Designing a minibinder against KstR2

The target is the bacterial HTH-type transcriptional repressor KstR2.

Target sequence: MNQYQKTTEKKKQAIIQAALQLFKEKGFKETSIKSIAEVAEVSPVSIYNYFGGKDNLVALCVNDLFEEVTQQAEDILNSNLDFKTKLNQAFSLCQEKMSRQISDYFQDKMVKEPTFSTLLAKAITAKKRDIYRAYIELGKEEGAIAEDLSTELILNVMDALNSMGNQLDNSDNLETEVEQIHQIFLYGIFGKN

Starting minibinder: SKKEAKASLKALAKYISGRFPALLPPRERKVVTKLFDKFMDVLENGDINEVLRAFVNLLNRIARIYELYIKADDDDDEEELEEFLEEEEEE

Folding the sequences together gives this model.
């Protein structure tokens, strides 16, 4: 990476960190591009040039928050574990740690603002799809998943189950039951090993 | 295998269609039963990708009914739920 690219990446990271901090402290709606630029010590023009606007920053903030989860998913993918164990561990990682990291970082009031809630849900879903896609493709490569099963449809089932769980979440262990439904689905398409 | 995938999807659809609507009114539960029956037709006659697509549709429509029922708090919301149910009942 040359010096220009290294400086650009430092600016992008500073912008993402500033956005995360301000979204946490002030909320998405109350945070302006100008205020992000001030905290990140960059020009507002740089933010528009790199990202196009505040809405696009949400996905990048989500990616940053889940950097550790993403690295753990990659480590599992590349491990010596059998494929079924890899996928079960990746699923547990995504369901448990992502939910916990959002709730640890943002207060409920901030997450429930309608625009931020929509952007956040979209970004989280996209992140989960990227992680699961790598696993599904590995499963096809290793013969654990039939190649003529549509990767897109498998991912759509997983998204639909996740969305259902989010809407039915309560204190009655329904979240745990949805998790078990996910595992039954995974066993059905990946075989019994 | 594809046969095991179909069996698993059948079991899940049965469980979801029976258990998740337990708190829904009888009309909404009847619509869920109709959606389940449509899925079963595809499961018996379709290839695995058609079955997966039908399963996604089943899940999304059940979730939509639950969302609309939970969120209904004025005349506009109740009208939206009514329209959704009428569309599902006619299909």
């Amino acid at each position: 990476m040359n010096q220009y690219q290294k400086t650009t990446e430092k600016k992008k990271q500073a912008i993402i960190q500033a956005a995360l901090q301000l979204f946490k402290e002030k909320g998405f709606k109350e945070t302006s591009i100008k205020s992000i630029a001030e905290v990140a010590e960059v020009s507002p023009v740089s933010i528009y040039n790199y990202f196009g606007g505040k809405d696009n920053l949400v996905a990048l903030c989500v990616n940053d928050l889940f950097e550790e989860v993403t690295q753990q998913a990659e480590d599992i993918l590349n491990s010596n574990l059998d494929f079924k164990t890899k996928l079960n561990q990746a699923f547990s990682l995504c369901q448990e740690k992502m939910s916990r990291q959002i709730s640890d970082y943002f207060q409920d009031k901030m997450v429930k603002e309608p625009t931020f809630s929509t952007l956040l849900a979209k970004a989280i879903t996209a992140k989960k799809r990227d992680i699961y896609r790598a696993y599904i493709e590995l499963g096809k490569e290793e013969g654990a998943i039939a190649e003529d099963l549509s990767t897109e449809l498998i991912l759509n089932v997983m998204d639909a189950l996740n969305s259902m769980g989010n809407q039915l979440d309560n204190s009655d262990n329904l979240e745990t039951e949805v998790e078990q439904i996910h595992q039954i689905f995974l066993y059905g398409i990946f075989g019994k090993n | 295998s594809k046969k095991e995938a179909k069996a698993s999807l059948k079991a899940l659809a049965k469980y979801i269609s029976g258990r998740f609507p337990a708190l829904l009114p009888p009309r909404e539960r009847k619509v869920v039963t109709k959606l389940f029956d449509k899925f079963m037709d595809v499961l018996e006659n379709g290839d695995i990708n058609e079955v997966l697509r039908a399963f996604v549709n089943l899940l999304n429509r059940i979730a939509r009914i639950y969302e609309l029922y939970i969120k209904a708090d004025d005349d506009d919301d109740e009208e939206e739920l009514e329209e959704f149910l009428e569309e599902e009942e006619e299909e």

Every structure and outcome here is a computed prediction, and none rests on a binding measurement.

1. Q: What does p.Leu12Ile/p.Ala63Gly/p.Glu88Val do to the starting binder? A: Predicted binding improves. Ile12, in the binder's first helix, meets the same hydrophobic target residues as leucine did: Ile181, Ile184 and Phe185. Position 63 still only grazes the target, and position 88 has no lasting contact. Binder Lys2 newly rests against target Leu149, but such small changes do not reveal which substitution matters. This variant becomes the working design.

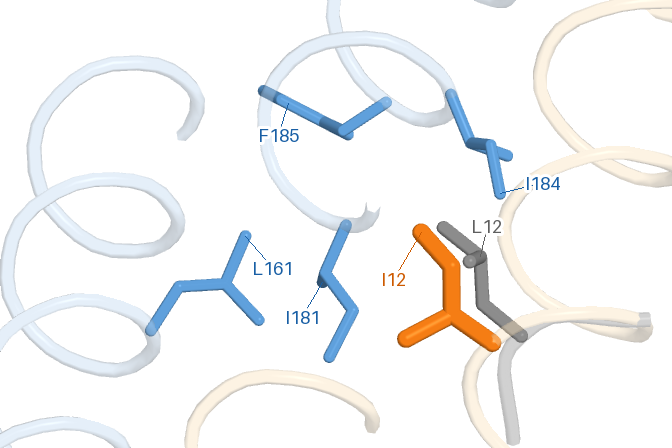
Binder p.Leu12Ile beside target Ile181, Ile184 and Phe185, with the old side chain gray, the new one orange and target residues blue. Here and below, any dashes link polar atoms that lie close in one sampled model; the text counts only contacts that most of the models share.

2. Q: How does p.Ser1His/p.Arg19Lys/p.Ile48Phe fare? A: The modelled interaction gets much weaker, and no reliable pose emerges. In the working design, Ser1 skims the target's C-terminal end, Arg19 forms a salt bridge with target Glu177, and Ile48 lies against target Leu149. Lysine keeps the charge with a shorter reach, while histidine and phenylalanine add bulk. Any of these could be responsible.

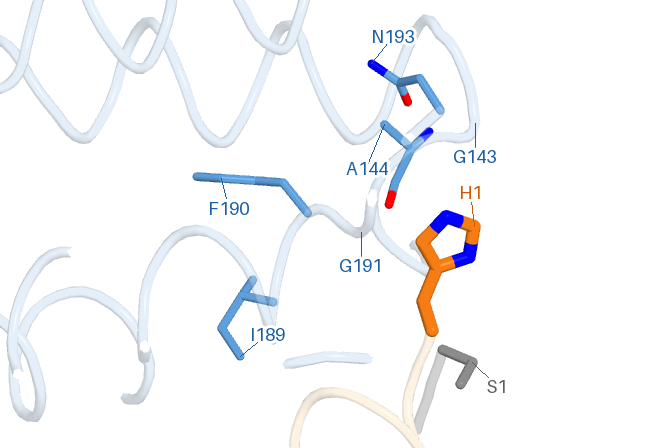
Binder p.Ser1His near target Ile189, Phe190 and Gly191.

3. Q: What comes of p.Arg53Ala/p.Phe55Arg? A: The pair is expected to hurt badly, leaving the binder without a convincing placement. Both positions lie in its third helix, where Arg53 touches target Leu153 and Phe55 touches target Val157. Putting a charge against that hydrophobic surface is a plausible cause, though this variant cannot separate the two substitutions.

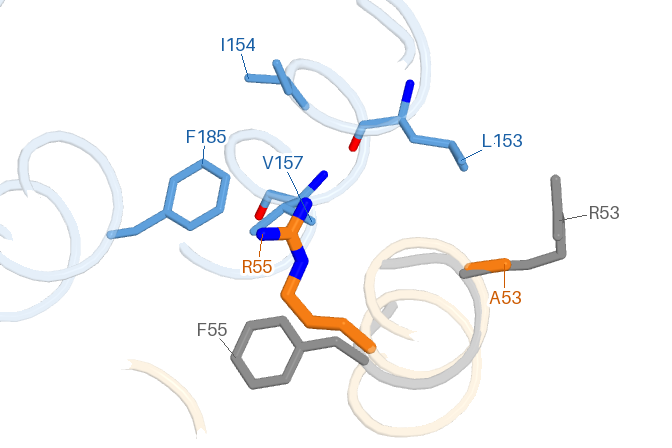
Binder p.Arg53Ala/p.Phe55Arg overlaid on the working design's pose, with target Leu153 and Val157.

4. Q: And p.Tyr15Val/p.Leu52Ile/p.Val56Gln? A: Predicted binding is sharply reduced, and the pose becomes uncertain. Binder Tyr15 hydrogen bonds to target Glu177 and leans on Ile181, and valine cannot supply that bond. Isoleucine moves the branch point of the side chain facing target Leu153 and Phe185, while glutamine brings a longer, polar group toward target Asn156 and Val157. Their separate effects are unknown.

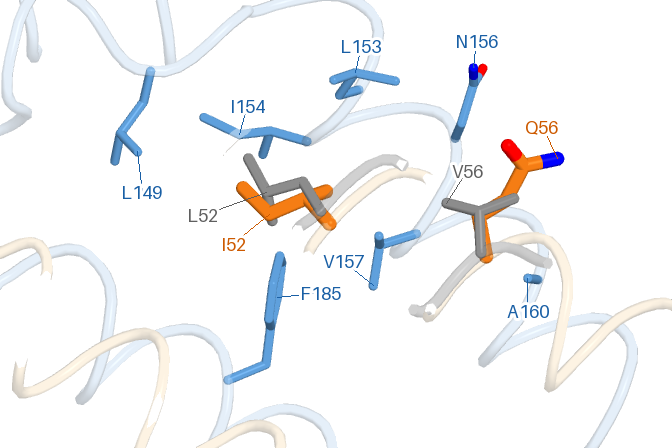
Binder p.Leu52Ile/p.Val56Gln among target Leu153, Asn156, Val157 and Phe185.

5. Q: What is the effect of p.Lys2Ala/p.Ser8Asn? A: The modelled interaction is far weaker, with no trustworthy arrangement of the chains. Alanine cannot make the salt bridge that binder Lys2 forms with target Asp148. Binder Ser8 sits close enough to hydrogen bond with the backbone of target Ile184, so the larger asparagine may also be short of room.

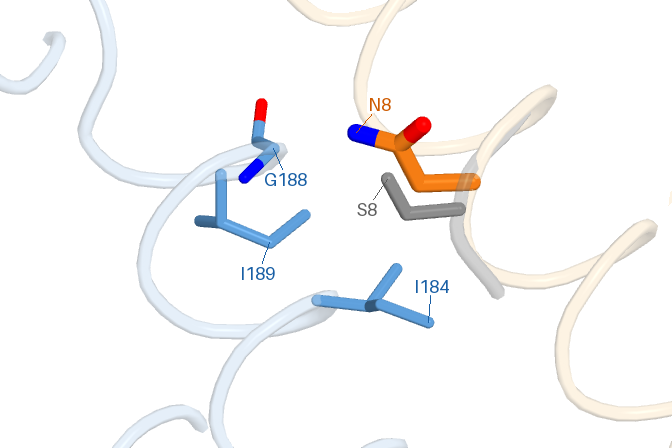
Binder p.Ser8Asn near target Ile184, Gly188 and Ile189.

6. Q: Where does p.Glu4Leu/p.Ala5Leu/p.Phe55Tyr lead? A: To a large drop in predicted binding and no dependable pose. Binder Glu4 only brushes the target, but Ala5 makes a backbone-to-backbone hydrogen bond with target Gly188 and touches Ile189. Leucine may be too bulky for so close an approach. Tyrosine also adds a hydroxyl to the ring beside target Val157, a possible polarity mismatch.

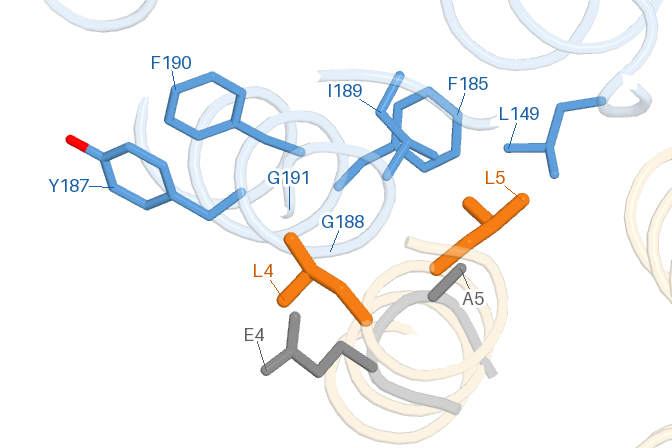
Binder p.Glu4Leu/p.Ala5Leu overlaid on the working design's pose, near target Gly188, Ile189 and Phe190.

7. Q: What happens with p.Ser8Ala/p.Ile16Phe? A: The modelled interaction gets much stronger. Ala8 trades serine's hydrogen bond for nonpolar contact with target Ile184. Phe16 reaches both Met164 and Ile181 of the target, where isoleucine in the working design reaches only Met164. Binder Ser1 and Lys2 also gain backbone hydrogen bonds to target Gly188 and Asn193, respectively. Fuller hydrophobic packing is a reasonable explanation, although neither substitution is tested alone. Both carry forward.

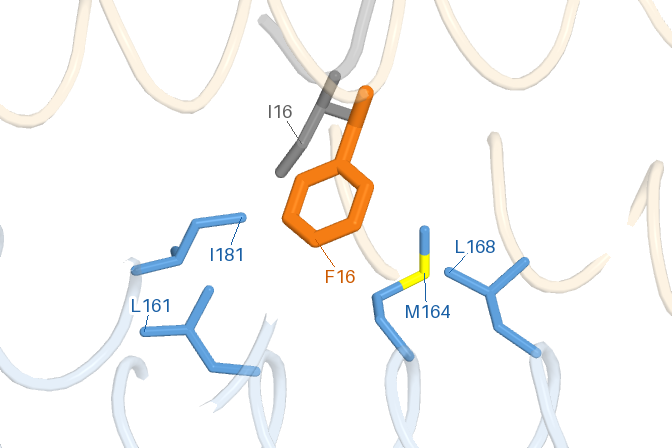
Binder p.Ile16Phe among target Leu161, Met164, Leu168 and Ile181.

8. Q: How does p.Ser1Arg/p.Tyr15His/p.Phe16Thr compare? A: Predicted binding is reduced. Arg1 exchanges serine's backbone bonds to target Gly188 and Phe190 for contacts along target Gly143 to Ala146. His15 keeps the hydrogen bond to target Glu177 but loses Ile181, and Thr16 keeps Ile181 but loses Met164. Binder Lys2 also parts from target Asn193. Fresh contacts appear elsewhere, including with target Leu174, yet apparently fail to make up for the losses.

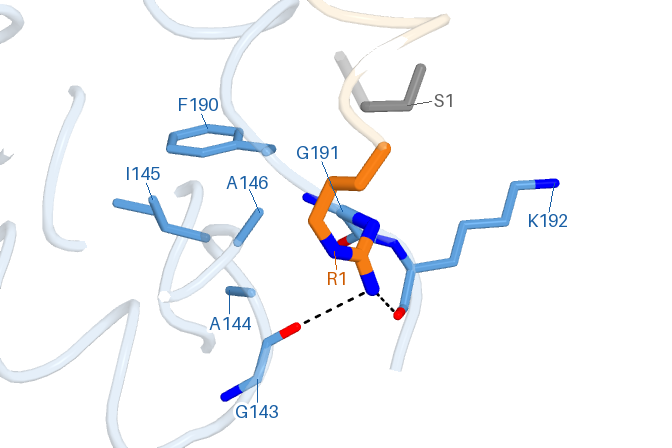
Binder p.Ser1Arg with target Gly143, Ala144, Ile145 and Ala146.

9. Q: What about p.Leu23Arg/p.Arg53Ala? A: Predicted binding is essentially unchanged, so the working design stays. Binder position 23 has no persistent target contact with either residue, and Ala53 still touches target Leu153. Binder Phe16 adds contact with target Leu161, without evident benefit. Arginine seems dispensable at 53, which points to p.Phe55Arg as the likelier problem in variant 3, although the backgrounds differ.

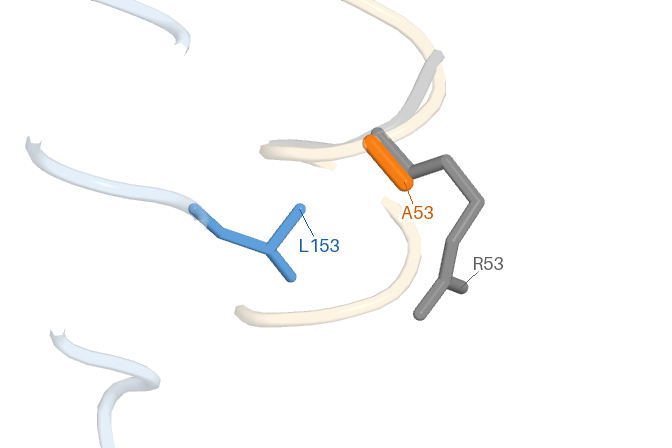
Binder p.Arg53Ala next to target Leu153.

10. Q: What does p.Tyr15Leu/p.Phe20Asn/p.Asn49Phe bring? A: A much weaker modelled interaction, with the binder's position unresolved. Leucine cannot hydrogen bond to target Glu177, and phenylalanine cannot reproduce the side-chain hydrogen bonding available to Asn49, which binds the backbone of target Asp148 and Ser150. Meanwhile, a small polar group replaces the Phe20 ring against target Met164 and Leu168. Each change plausibly contributes.

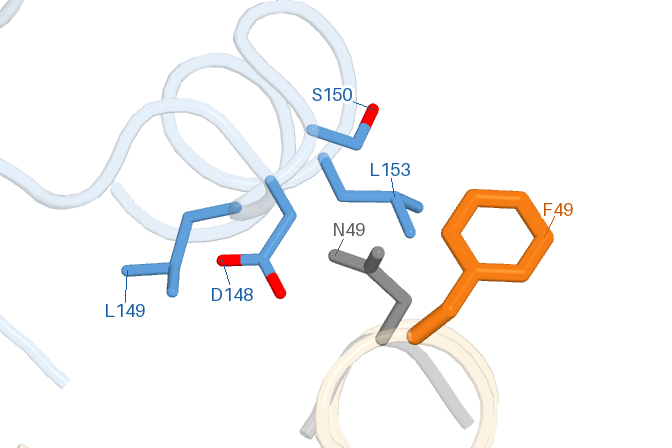
Binder p.Asn49Phe overlaid on the working design's pose, with target Asp148, Leu149, Ser150 and Leu153.

11. Q: How does the binder respond to p.Ala5Ser/p.Val56Met/p.Tyr66Phe? A: Its predicted binding falls steeply, and no credible pose remains. Serine adds a hydroxyl near target Gly188 and Ile189, methionine lengthens the side chain facing target Asn156 and Val157, and phenylalanine removes a hydroxyl near target Gln167 and Leu168. The old contacts do not explain why fairly conservative changes cost so much.

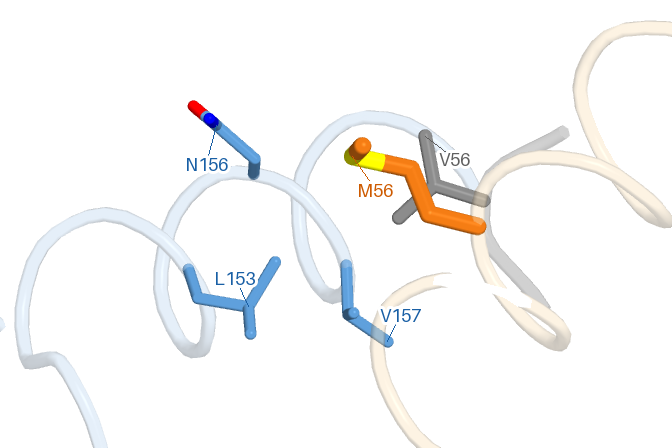
Binder p.Val56Met beside target Leu153, Asn156 and Val157.

12. Q: What follows from p.Phe16Lys/p.Asn60Ile/p.Tyr66Arg? A: These substitutions are expected to hurt greatly, and the complex cannot be modelled with confidence. Lysine puts a charge where Phe16 lies against target Met164 and Ile181, probably a poor match. Arginine likewise replaces a ring beside target Gln167 and Leu168. Binder Asn60 has only a glancing contact with target Ala160, so its replacement is harder to interpret.

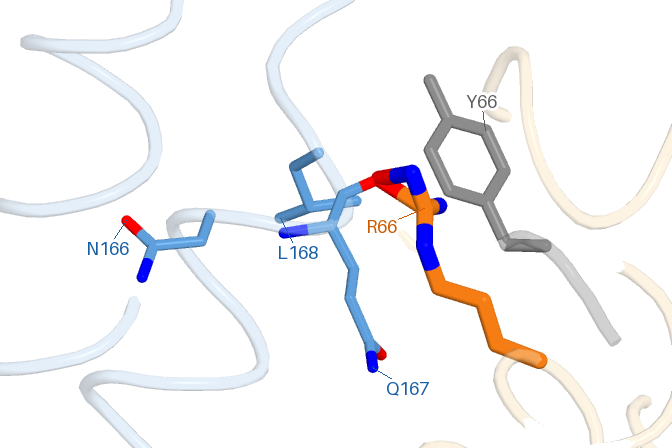
Binder p.Tyr66Arg near target Asn166, Gln167 and Leu168.

13. Q: What is the result of p.Ser1Asn/p.Lys2Ala/p.Phe20Met? A: The modelled interaction weakens greatly and lacks a well-defined pose. As in variant 5, removing binder Lys2 removes the partner for target Asp148. Methionine offers target Met164 and Leu168 a flexible chain in place of a flat ring. Ser1 bonds through its backbone, which asparagine could in principle do too, so the other substitutions look like stronger suspects.

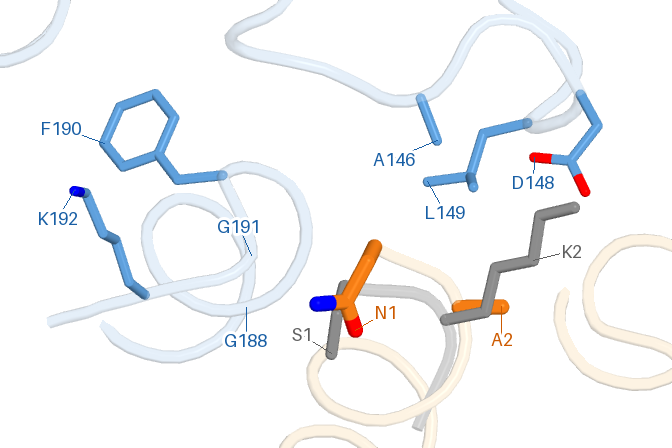
Binder p.Ser1Asn/p.Lys2Ala near target Asp148, Leu149, Gly188 and Phe190.

14. Q: How does p.Glu4Arg/p.Phe55Leu turn out? A: Predicted binding is improved. Where glutamate rests on target Gly188, Arg4 hydrogen bonds to the backbone of target Phe190, a natural role for arginine's donor-rich tip. Leu55 keeps target Val157 and gives up Leu161, which binder Phe16 now touches. Binder Asn49 gains contact with target Leu149, while Ser1 and Lys2 lose their backbone hydrogen bonds. The credit cannot be divided, and both substitutions join the working design.

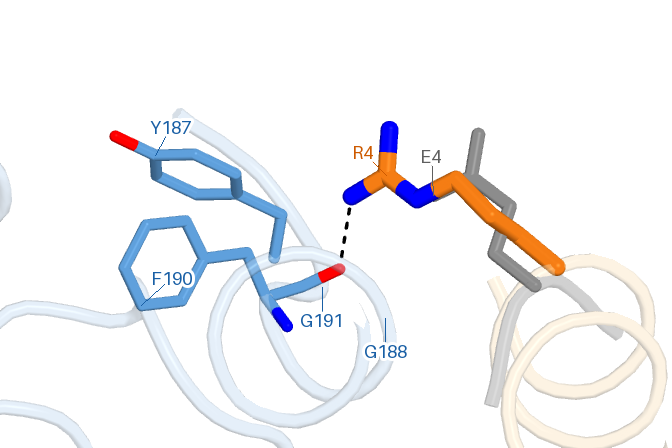
Binder p.Glu4Arg near target Gly188, Phe190 and Gly191.

15. Q: What does p.Ala5Gly/p.Asn49His change? A: The modelled interaction becomes far weaker. Gly5 preserves the backbone bond to target Gly188, though glycine generally makes a helix less stable. His49 keeps only its contact with target Leu149, losing Leu153 and asparagine's hydrogen bonds to the Asp148 and Ser150 backbone. Binder Leu55 also leaves target Val157. Losing that hold on the target's loop is the most visible explanation.

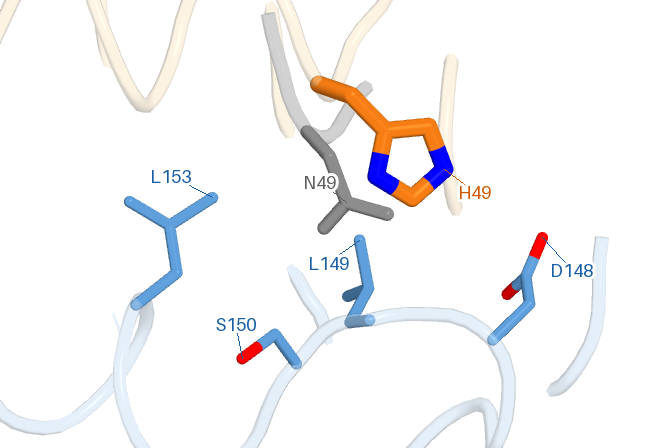
Binder p.Asn49His with target Asp148, Leu149, Ser150 and Leu153.

16. Q: What about p.Arg4Trp/p.Leu59Phe? A: Predicted binding is greatly reduced. Trp4 lies against target Lys192 and lacks arginine's hydrogen bond to Phe190. Phe59 retains leucine's contacts with target Ala160 and Leu161 and adds Met164. The lost bond or a poorly fitting ring may be to blame; touching more of the target does not guarantee a better prediction.

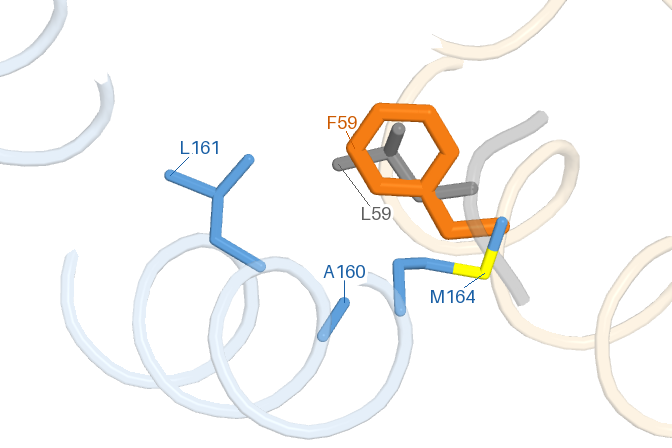
Binder p.Leu59Phe beside target Ala160, Leu161 and Met164.

17. Q: How does p.Phe20Met/p.Leu55Tyr/p.Gly63Tyr perform? A: It is expected to hurt severely, and yields no reliable complex. Binder Phe20, now against target Leu168 and Leu174, again loses its ring. Tyrosine returns a hydroxyl to the vicinity of target Val157, and another tyrosine may crowd the spot where Gly63 skims target Met164 and Gln167. The first two echo variants 13 and 6, without isolating a cause.

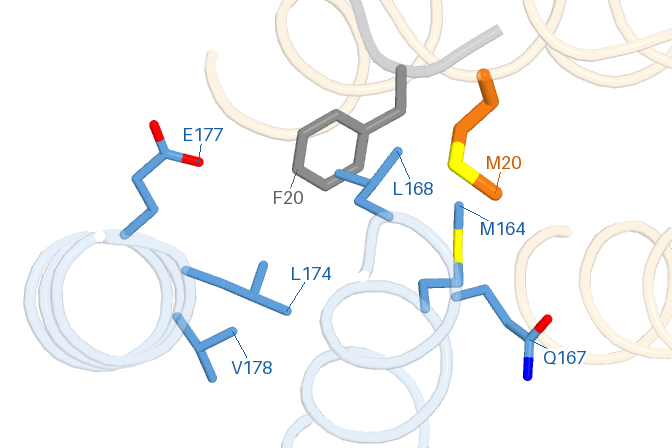
Binder p.Phe20Met among target Met164, Leu168 and Leu174.

18. Q: What happens with p.Tyr15Thr/p.Ile48Met? A: The modelled interaction gets much weaker. Thr15 loses tyrosine's hydrogen bond to target Glu177 and scarcely reaches Ile181, whereas Met48 keeps isoleucine's contact with target Leu149. Position 15 is therefore the likelier cause: threonine has a hydroxyl but apparently lacks the length to deliver it.

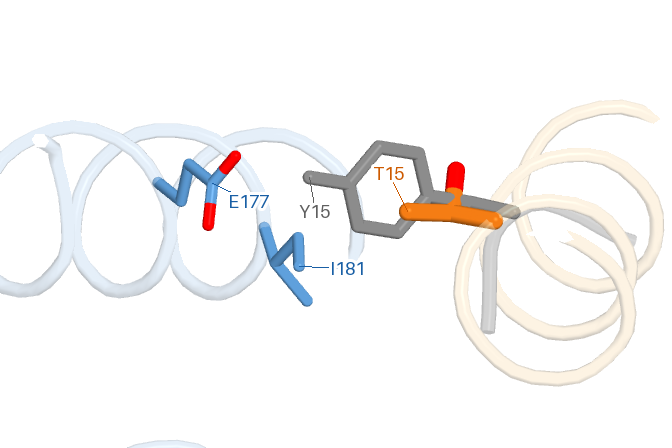
Binder p.Tyr15Thr with target Glu177 and Ile181.

The best design is variant 14, which carries p.Glu4Arg/p.Ser8Ala/p.Leu12Ile/p.Ile16Phe/p.Phe55Leu/p.Ala63Gly/p.Glu88Val. Its interface is modelled with confidence, and its predicted binding is far better than that of the starting binder.

Final sequence: SKKRAKAALKAIAKYFSGRFPALLPPRERKVVTKLFDKFMDVLENGDINEVLRALVNLLNRIGRIYELYIKADDDDDEEELEEFLEEVEEE

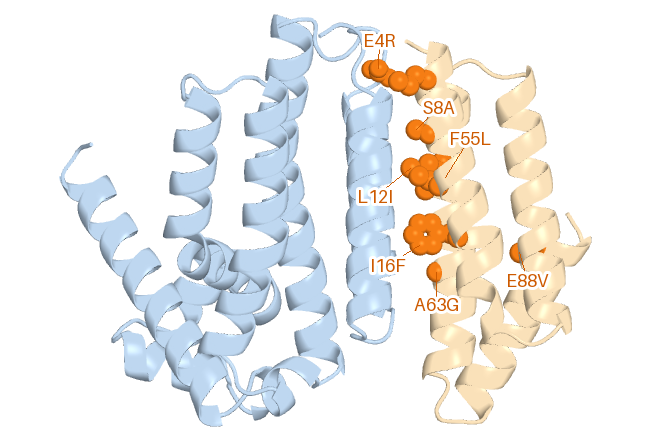
The final complex, with the target pale blue, the binder pale orange and side chains that differ from the start as orange spheres.

What does KstR2 want from a binder? Since substitutions always come in groups, preferences at single positions remain inferences. The predictions favor a hydrophobic face built from the binder's first and third helices. In the first, Ala8, Leu9 and Ile12 cover target Ile181, Ile184 and Phe185, while the rings of Phe16 and Phe20 extend coverage to target Leu161, Met164, Leu168 and Leu174. In the third, medium-sized aliphatic residues at 48, 52, 55, 56 and 59 follow the target from Leu149 to Leu161, and Tyr66 meets target Leu168.

Around that face, the predictions favor specific polar partners: Lys2 for target Asp148, Arg4 for the target's Phe190 backbone, Tyr15 and Arg19 for target Glu177, and Asn49 for the backbone of target Asp148 and Ser150. Alanine is preferred at binder position 5, close to target Gly188, while positions 23 and 53 appear more forgiving.

They argue against charged or polar replacements at binder positions 16, 20 and 55, longer side chains at 56, and a ring at 59. They also disfavor giving up Lys2, Tyr15, Phe20 or Asn49, as every variant that does so has weaker predicted binding.